Designing a minibinder against a bacterial MaoC-like domain-containing protein

The target is a bacterial MaoC-like domain-containing protein: MALKKTNADMGPLKLTYDDFKVGYKGSFTKSVTERDNDMFGELSGDMNPIHFDDAVGRKLGFKGRVSNGFVQESRIAAALIETFGSDDTIVVALEKNTRFLKPVYMDDEITATVEVVGRVPALRALKIKAGCVNGDGEQVVATNMTIIIVSPK

The starting binder has 70 residues: MPVELEVELKKEDDYEVVITRRQGDVETIIIIPLDDPDNVDYDLVRKVIRKLGFNPEEIEDNIAALKEML

Folding the sequences together gives this model.
């Protein structure tokens, strides 16, 4: 390891706006854990009992408590960075529209996908179709976004 | 946990280069669309493999393997 070049030894990684053609896409898979859900409650102040009390979830027709929708949605932010981020690209979200389609439970596997479906070169903007699927392949989040690709000086 | 890299050429409706990084329960996949399998943007493929944290030897080994698929 000490005898091999690293990414730092190769200089900055230079992905650019022009690299991100329509059809360029990525995904990021990570389970939603009880810890994630608890941390989000603490972070946000959203202590809605539907997210913390299995009996409340079951009264509403769910299997038990459901993950806060923003937790599985946050996997889209990770997918954006994994797909577009580099030393020469900063991803800035300009707008999004999100629908929460199905419940997510503790320990569900979530795959977030982001795909370039349009470009506005004058604004260095990308139109993104994004979403999340669970381990059964069911869509649980659908999101349309506009992001800006900014190059740091 | 060991980090795994897989580079694949897939043809469903269109050709795609599929680059997968896997470590434990975390998986990242980047898909580069190909308009023409005879005109692959190998610079972009290299950049993506590097972005996923792989060294120059791993990059060039996978580029060579991809060229063999085409």
């Amino acid at each position: 390891m000490a005898l091999k070049k690293t990414n730092a030894d190769m200089g900055p990684l230079k992905l650019t706006y022009d690299d991100f053609k329509v059809g360029y896409k990525g995904s990021f898979t990570k389970s939603v854990t009880e810890r994630d859900n608890d941390m989000f409650g603490e972070l946000s102040g959203d202590m809605n009992p539907i997210h913390f009390d299995d009996a409340v979830g079951r009264k509403l027709g769910f299997k038990g408590r459901v993950s806060n929708g923003f937790v599985q949605e946050s996997r889209i932010a990770a997918a954006l960075i994994e797909t577009f981020g580099s030393d020469d690209t900063i991803v800035v979200a300009l707008e999004k529209n999100t629908r929460f389609l199905k419940p997510v439970y503790m320990d569900d596997e979530i795959t977030a996908t982001v795909e370039v479906v349009g470009r506005v070169p004058a604004l260095r903007a990308l139109k993104i179709k994004a979403g999340c699927v669970n381990g059964d392949g069911e869509q649980v989040v659908a999101t349309n976004m506009t992001i800006i690709i900014v190059s740091p000086k | 946990m060991p980090v795994e890299l897989e580079v694949e050429l897939k043809k469903e409706d269109d050709y795609e280069v599929v680059i997968t990084r896997r470590q434990g329960d975390v998986e990242t996949i980047i898909i580069i669309p190909l308009d023409d399998p005879d005109n692959v943007d190998y610079d972009l493929v290299r950049k993506v493999i590097r972005k996923l944290g792989f060294n120059p030897e791993e990059i060039e080994d996978n580029i060579a393997a991809l060229k063999e698929m085409l």

The binder's third strand pairs with a target strand, making backbone hydrogen bonds to target K25, S27 and T29, while its side chains rest against target Y24, F28, E82 and T83. Its first helix lies along the target's G11 to L15 loop and reaches target D19, and its second helix meets target M10. All structures and outcomes here are computed predictions, untested by experiment.

The first variant combines E27R in the third strand with L44Y in the first helix. Predicted binding is essentially unchanged. Arginine keeps the backbone bond to target T29 and adds a hydrogen bond and packing there, while tyrosine reaches target L15 and bonds to the backbone of target D19. Binder K51 loses some contacts, perhaps offsetting these gains. The starting design remains the current lead.

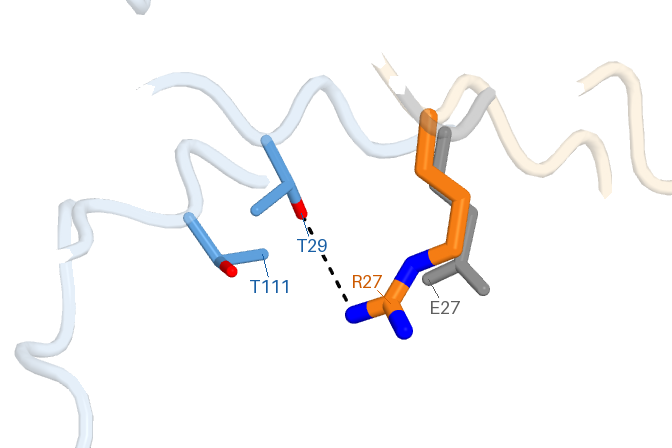
E27R beside target T29 and T111, with the old side chain gray, the new one orange and target residues blue. These views use one predicted model apiece and draw its polar contacts as dashes; a bond that most other predictions lack is treated as absent in the text.

L44N with the loop mutation F54V comes out level with the current lead in the prediction and is set aside. Asparagine replaces packing against target D19 with a hydrogen bond, and valine gives up a glancing contact with target N7. Position 44 seems to accept quite different side chains.

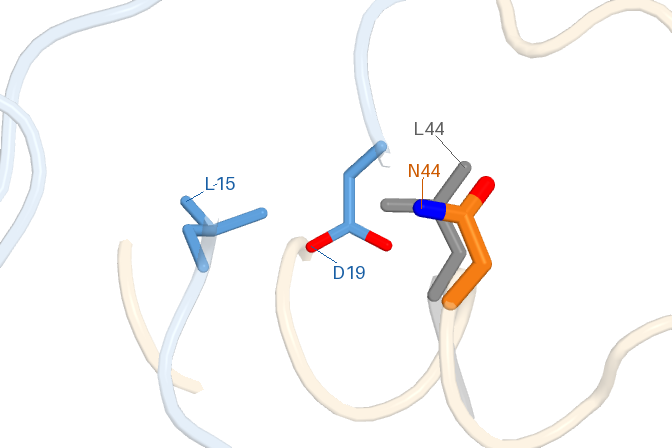
L44N with target L15 and D19.

The next variant, I30K in the third strand with K47N in the first helix, underperforms in silico. The new lysine leaves target Y24 and lies against target E82 and T83. Asparagine keeps the bond to the target K14 backbone but loses target L15 and the salt bridge to target D19. Reduced hydrophobic packing at either position could be responsible.

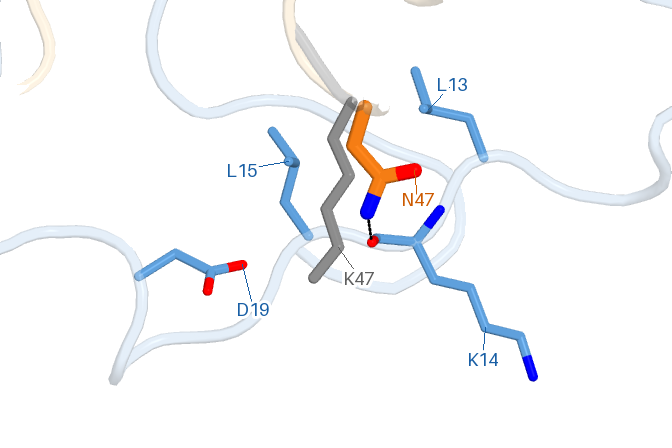
K47N with target L13, K14, L15 and D19.

With K47Y and F54H, predicted binding stays about the same, and the current lead stands. Tyrosine forfeits the salt bridge to target D19 but still covers target L13 to L15 and hydrogen-bonds to target S86. Histidine makes no lasting contact. Packing may therefore matter more than charge at position 47.

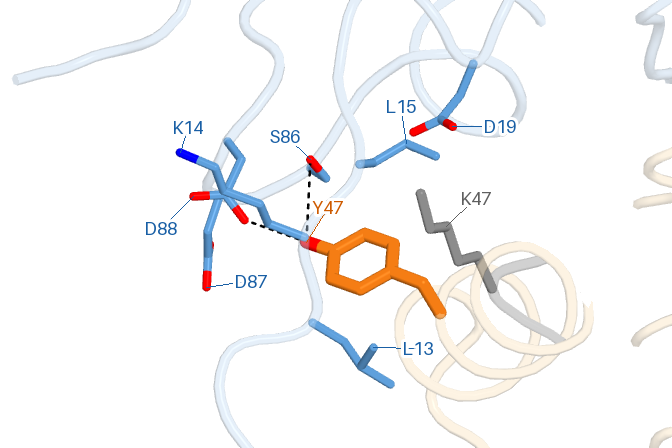
K47Y with target L13, K14, L15, D19 and S86 to D88.

T28I and I30T exchange two side chains along the third strand, and the result is expected to be a much stronger binder. Where threonine at position 28 touches only target E82, isoleucine also reaches target F28, setting a hydrocarbon surface against an aromatic ring. Binder T30 keeps target Y24 but releases target T83. The new ring contact is a plausible cause, although the mutations are not tested separately. This variant becomes the current lead.

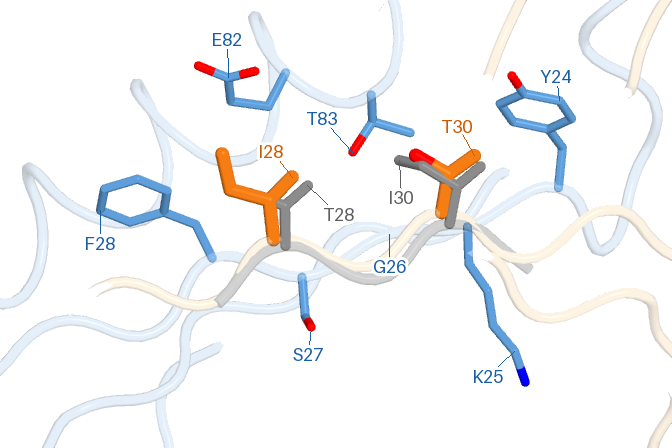
T28I and I30T with target Y24 to F28, E82 and T83.

Pairing E16Q in the second strand with I28W makes predicted binding far weaker. Glutamine cannot keep the salt bridge to target K25. Tryptophan still touches target F28 and E82, so either its bulk fits poorly despite those contacts, or the lost charge pair is costly, or both.

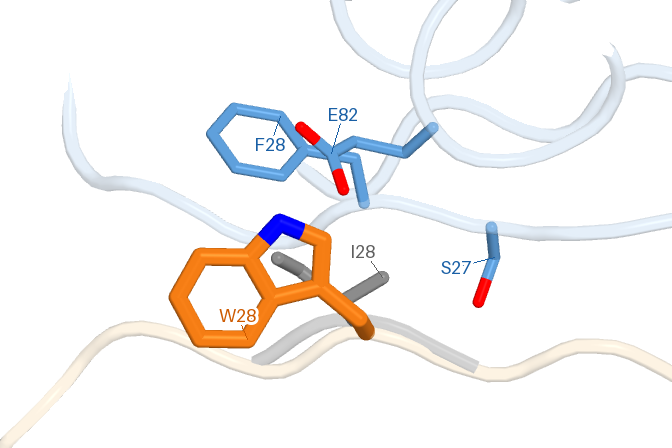
I28W with target S27, F28 and E82.

V26I and I28Q, both in the third strand, come out behind in the prediction. Binder I26 retains target F28 but loses target K30. Glutamine gains a hydrogen bond to target E82 and drops the contact with target F28, suggesting that a polar bond is a poor substitute for covering the ring.

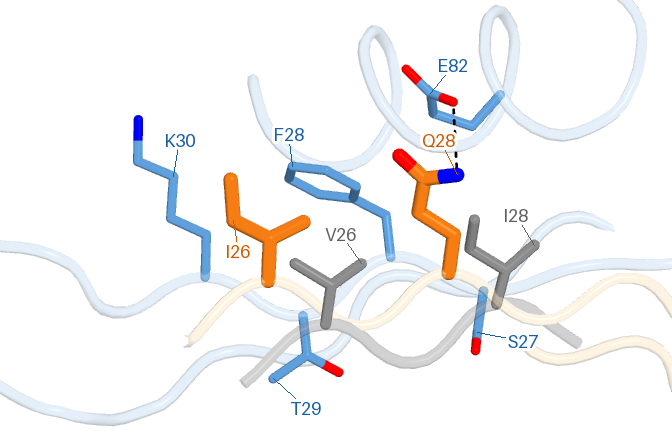
V26I and I28Q with target S27 to K30 and E82.

A variant carrying E27K and I29V outperforms the current lead in silico and takes its place. Both positions keep their backbone bonds, to target T29 and S27 respectively. Elsewhere, binder K47 gains packing against target L13 and binder K51 loses it against target L15. These small shifts do not explain the improvement.

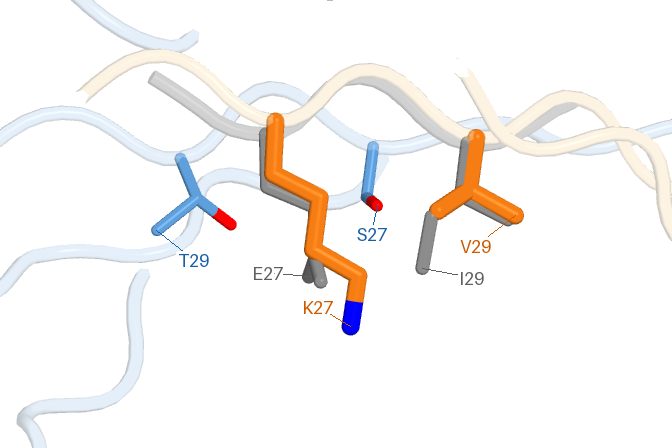
E27K and I29V with target S27 and T29.

K47L with the loop mutation G53S makes little difference to predicted binding, and neither is kept. Leucine lies against target L13 and L15 without lysine's hydrogen bond or salt bridge, and serine has no stable target partner. As with tyrosine, nonpolar contact with these target leucines appears sufficient at position 47.

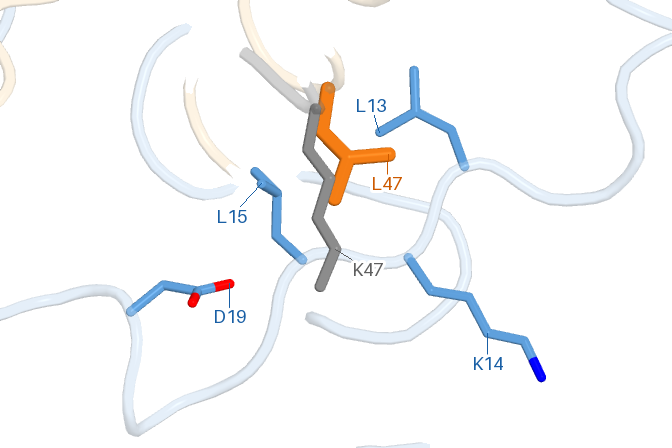
K47L with target L13, K14, L15 and D19.

D25Q, in the loop before the third strand, together with I28H gives a design far less likely to bind, by the model. The binder cannot be placed reliably on the target, so there are no new contacts to interpret. A polar ring may be a poor replacement for isoleucine against target F28, but D25Q could also contribute.

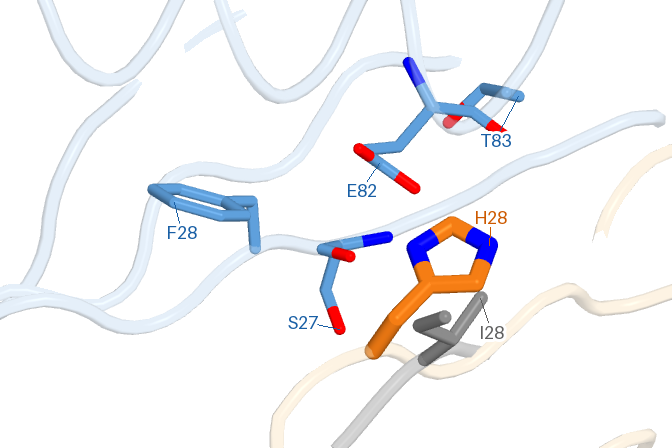
I28H with target S27, F28, E82 and T83.

When D25I accompanies R50K in the first helix, the variant falls far behind in the prediction. Position 25 only grazes target T29 and K30, before and after. Arginine lies against target M10 and L13 and bonds to the backbone of target G11 and P12, whereas lysine bonds only to the backbone of target L13. Arginine's broad, flat group of hydrogen-bond donors probably suits this loop better than a single amine does.

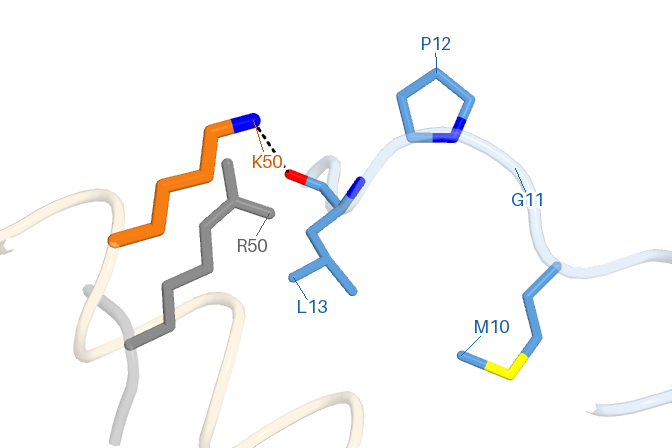
R50K with target M10, G11, P12 and L13.

I28V with K51F in the first helix is expected to be a much weaker binder. The shorter valine no longer reaches target F28. Phenylalanine spreads over target N7, L15 and E82 to S86, but cannot make lysine's hydrogen bonds to the backbone of target I81, E82 and G85. An amine suits the free carbonyls at a helix end, and wider packing apparently fails to repay the combined losses.

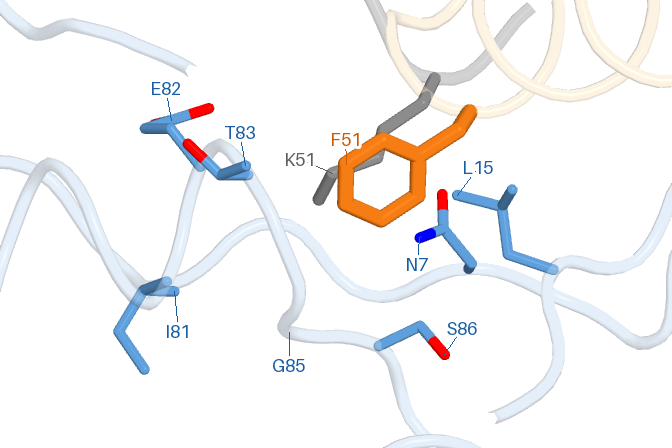
K51F with target N7, L15, I81, E82, T83, G85 and S86.

In the second helix, P56A and I59Q together weaken predicted binding. Proline and isoleucine both rest against target M10, and neither replacement holds a target contact. Binder R50 also loses its bonds to target G11 and P12, so nonpolar cover of the methionine may help seat the neighboring interactions.

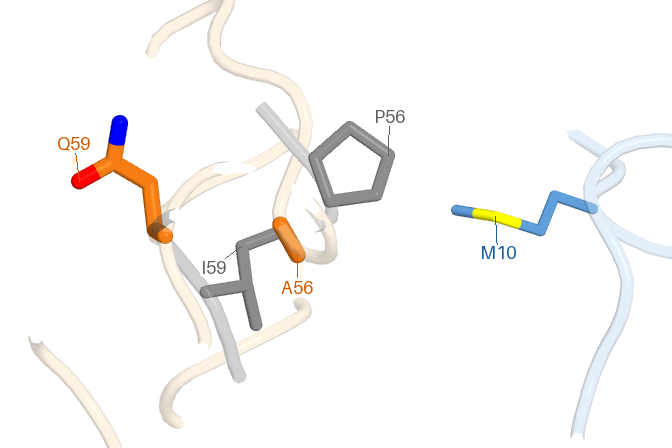
P56A and I59Q with target M10.

I28T and V29I restore two starting residues, and the variant underperforms by a wide margin in silico. Position 29 keeps its backbone bond to target S27, while threonine keeps target E82 but loses target F28. With no other contact changing, this supports the importance of the ring contact, though V29I may share the cost.

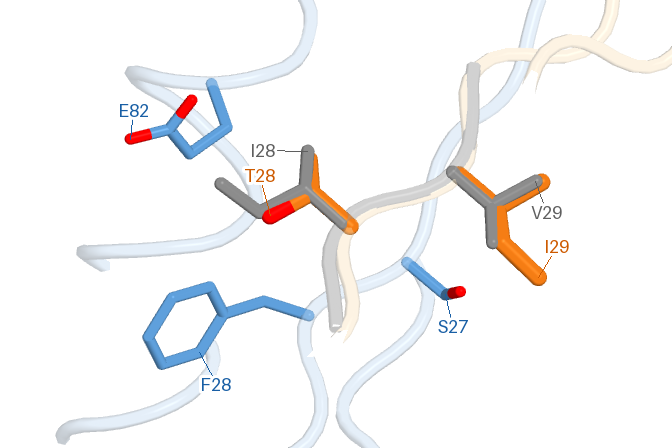
I28T and V29I with target S27, F28 and E82.

For E16R with V48E in the first helix, predicted binding is much weaker. Arginine removes the salt bridge to target K25. Glutamate hydrogen-bonds to target Y24 but brings a charge to where valine lightly touches target L15 and Y24, and binder T30 loses its packing on that tyrosine. Either the broken ion pair or a carboxylate in nonpolar surroundings could account for the decline.

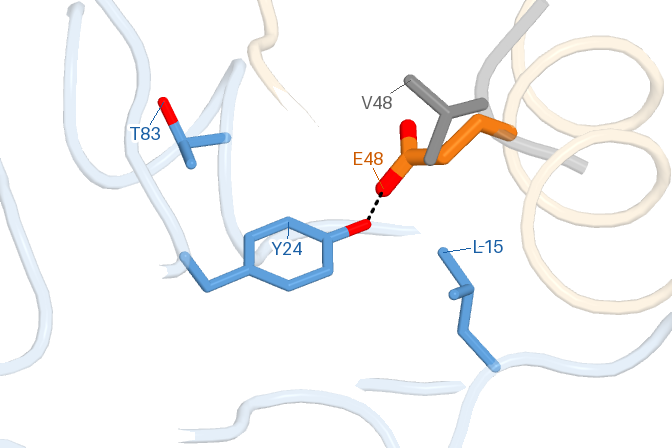
V48E with target L15, Y24 and T83.

D14P in a loop and I49M in the first helix come out ahead in the prediction, and both are kept. Neither position has a lasting target contact before or after, and binder K47 loses its packing against target L13, so the interface offers no explanation. Proline might stiffen the loop, or methionine might adjust the binder's own packing.

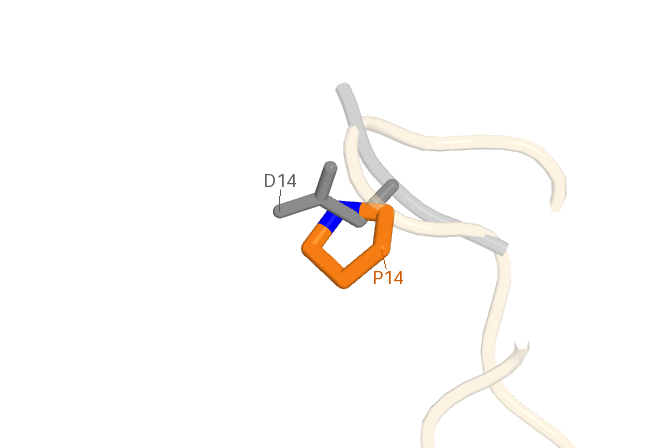
D14P in its binder loop, with no target residue close enough to be drawn.

This last variant is the best overall and is expected to be a much stronger binder than the starting design. It carries D14P, E27K, T28I, I29V, I30T and I49M: MPVELEVELKKEDPYEVVITRRQGDVKIVTIIPLDDPDNVDYDLVRKVMRKLGFNPEEIEDNIAALKEML

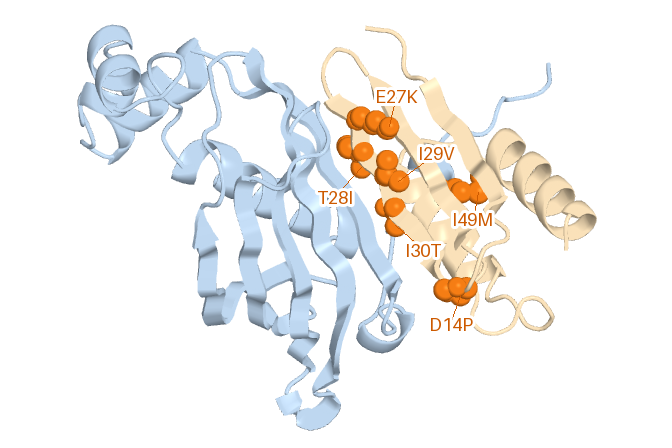
The final complex, with the target pale blue, the binder pale orange and side chains that differ from the start as orange spheres.

The predictions favor a binder that pairs with the target strand through the backbone of positions 27, 29 and 31, with valine at 26 and isoleucine at 28 against target F28, and positions 30, 32 and 33 against target Y24. Every variant that replaces binder I28 with something smaller, more polar or much larger falls behind, although each also carries a second mutation.

Along the helices, they favor arginine at 50 for the backbone of the target loop, lysine at 51 for the end of the target helix, and nonpolar residues at 56 and 59 near target M10. Position 44 is permissive, and position 47 accepts lysine, tyrosine or leucine, all of which reach target L15. Removing the glutamate at 16 that pairs with target K25, or placing an acid at 48, appears best avoided. So does trading the hydrogen bonds of binder K51 for bulk, since touching more of the target does not by itself improve predicted binding.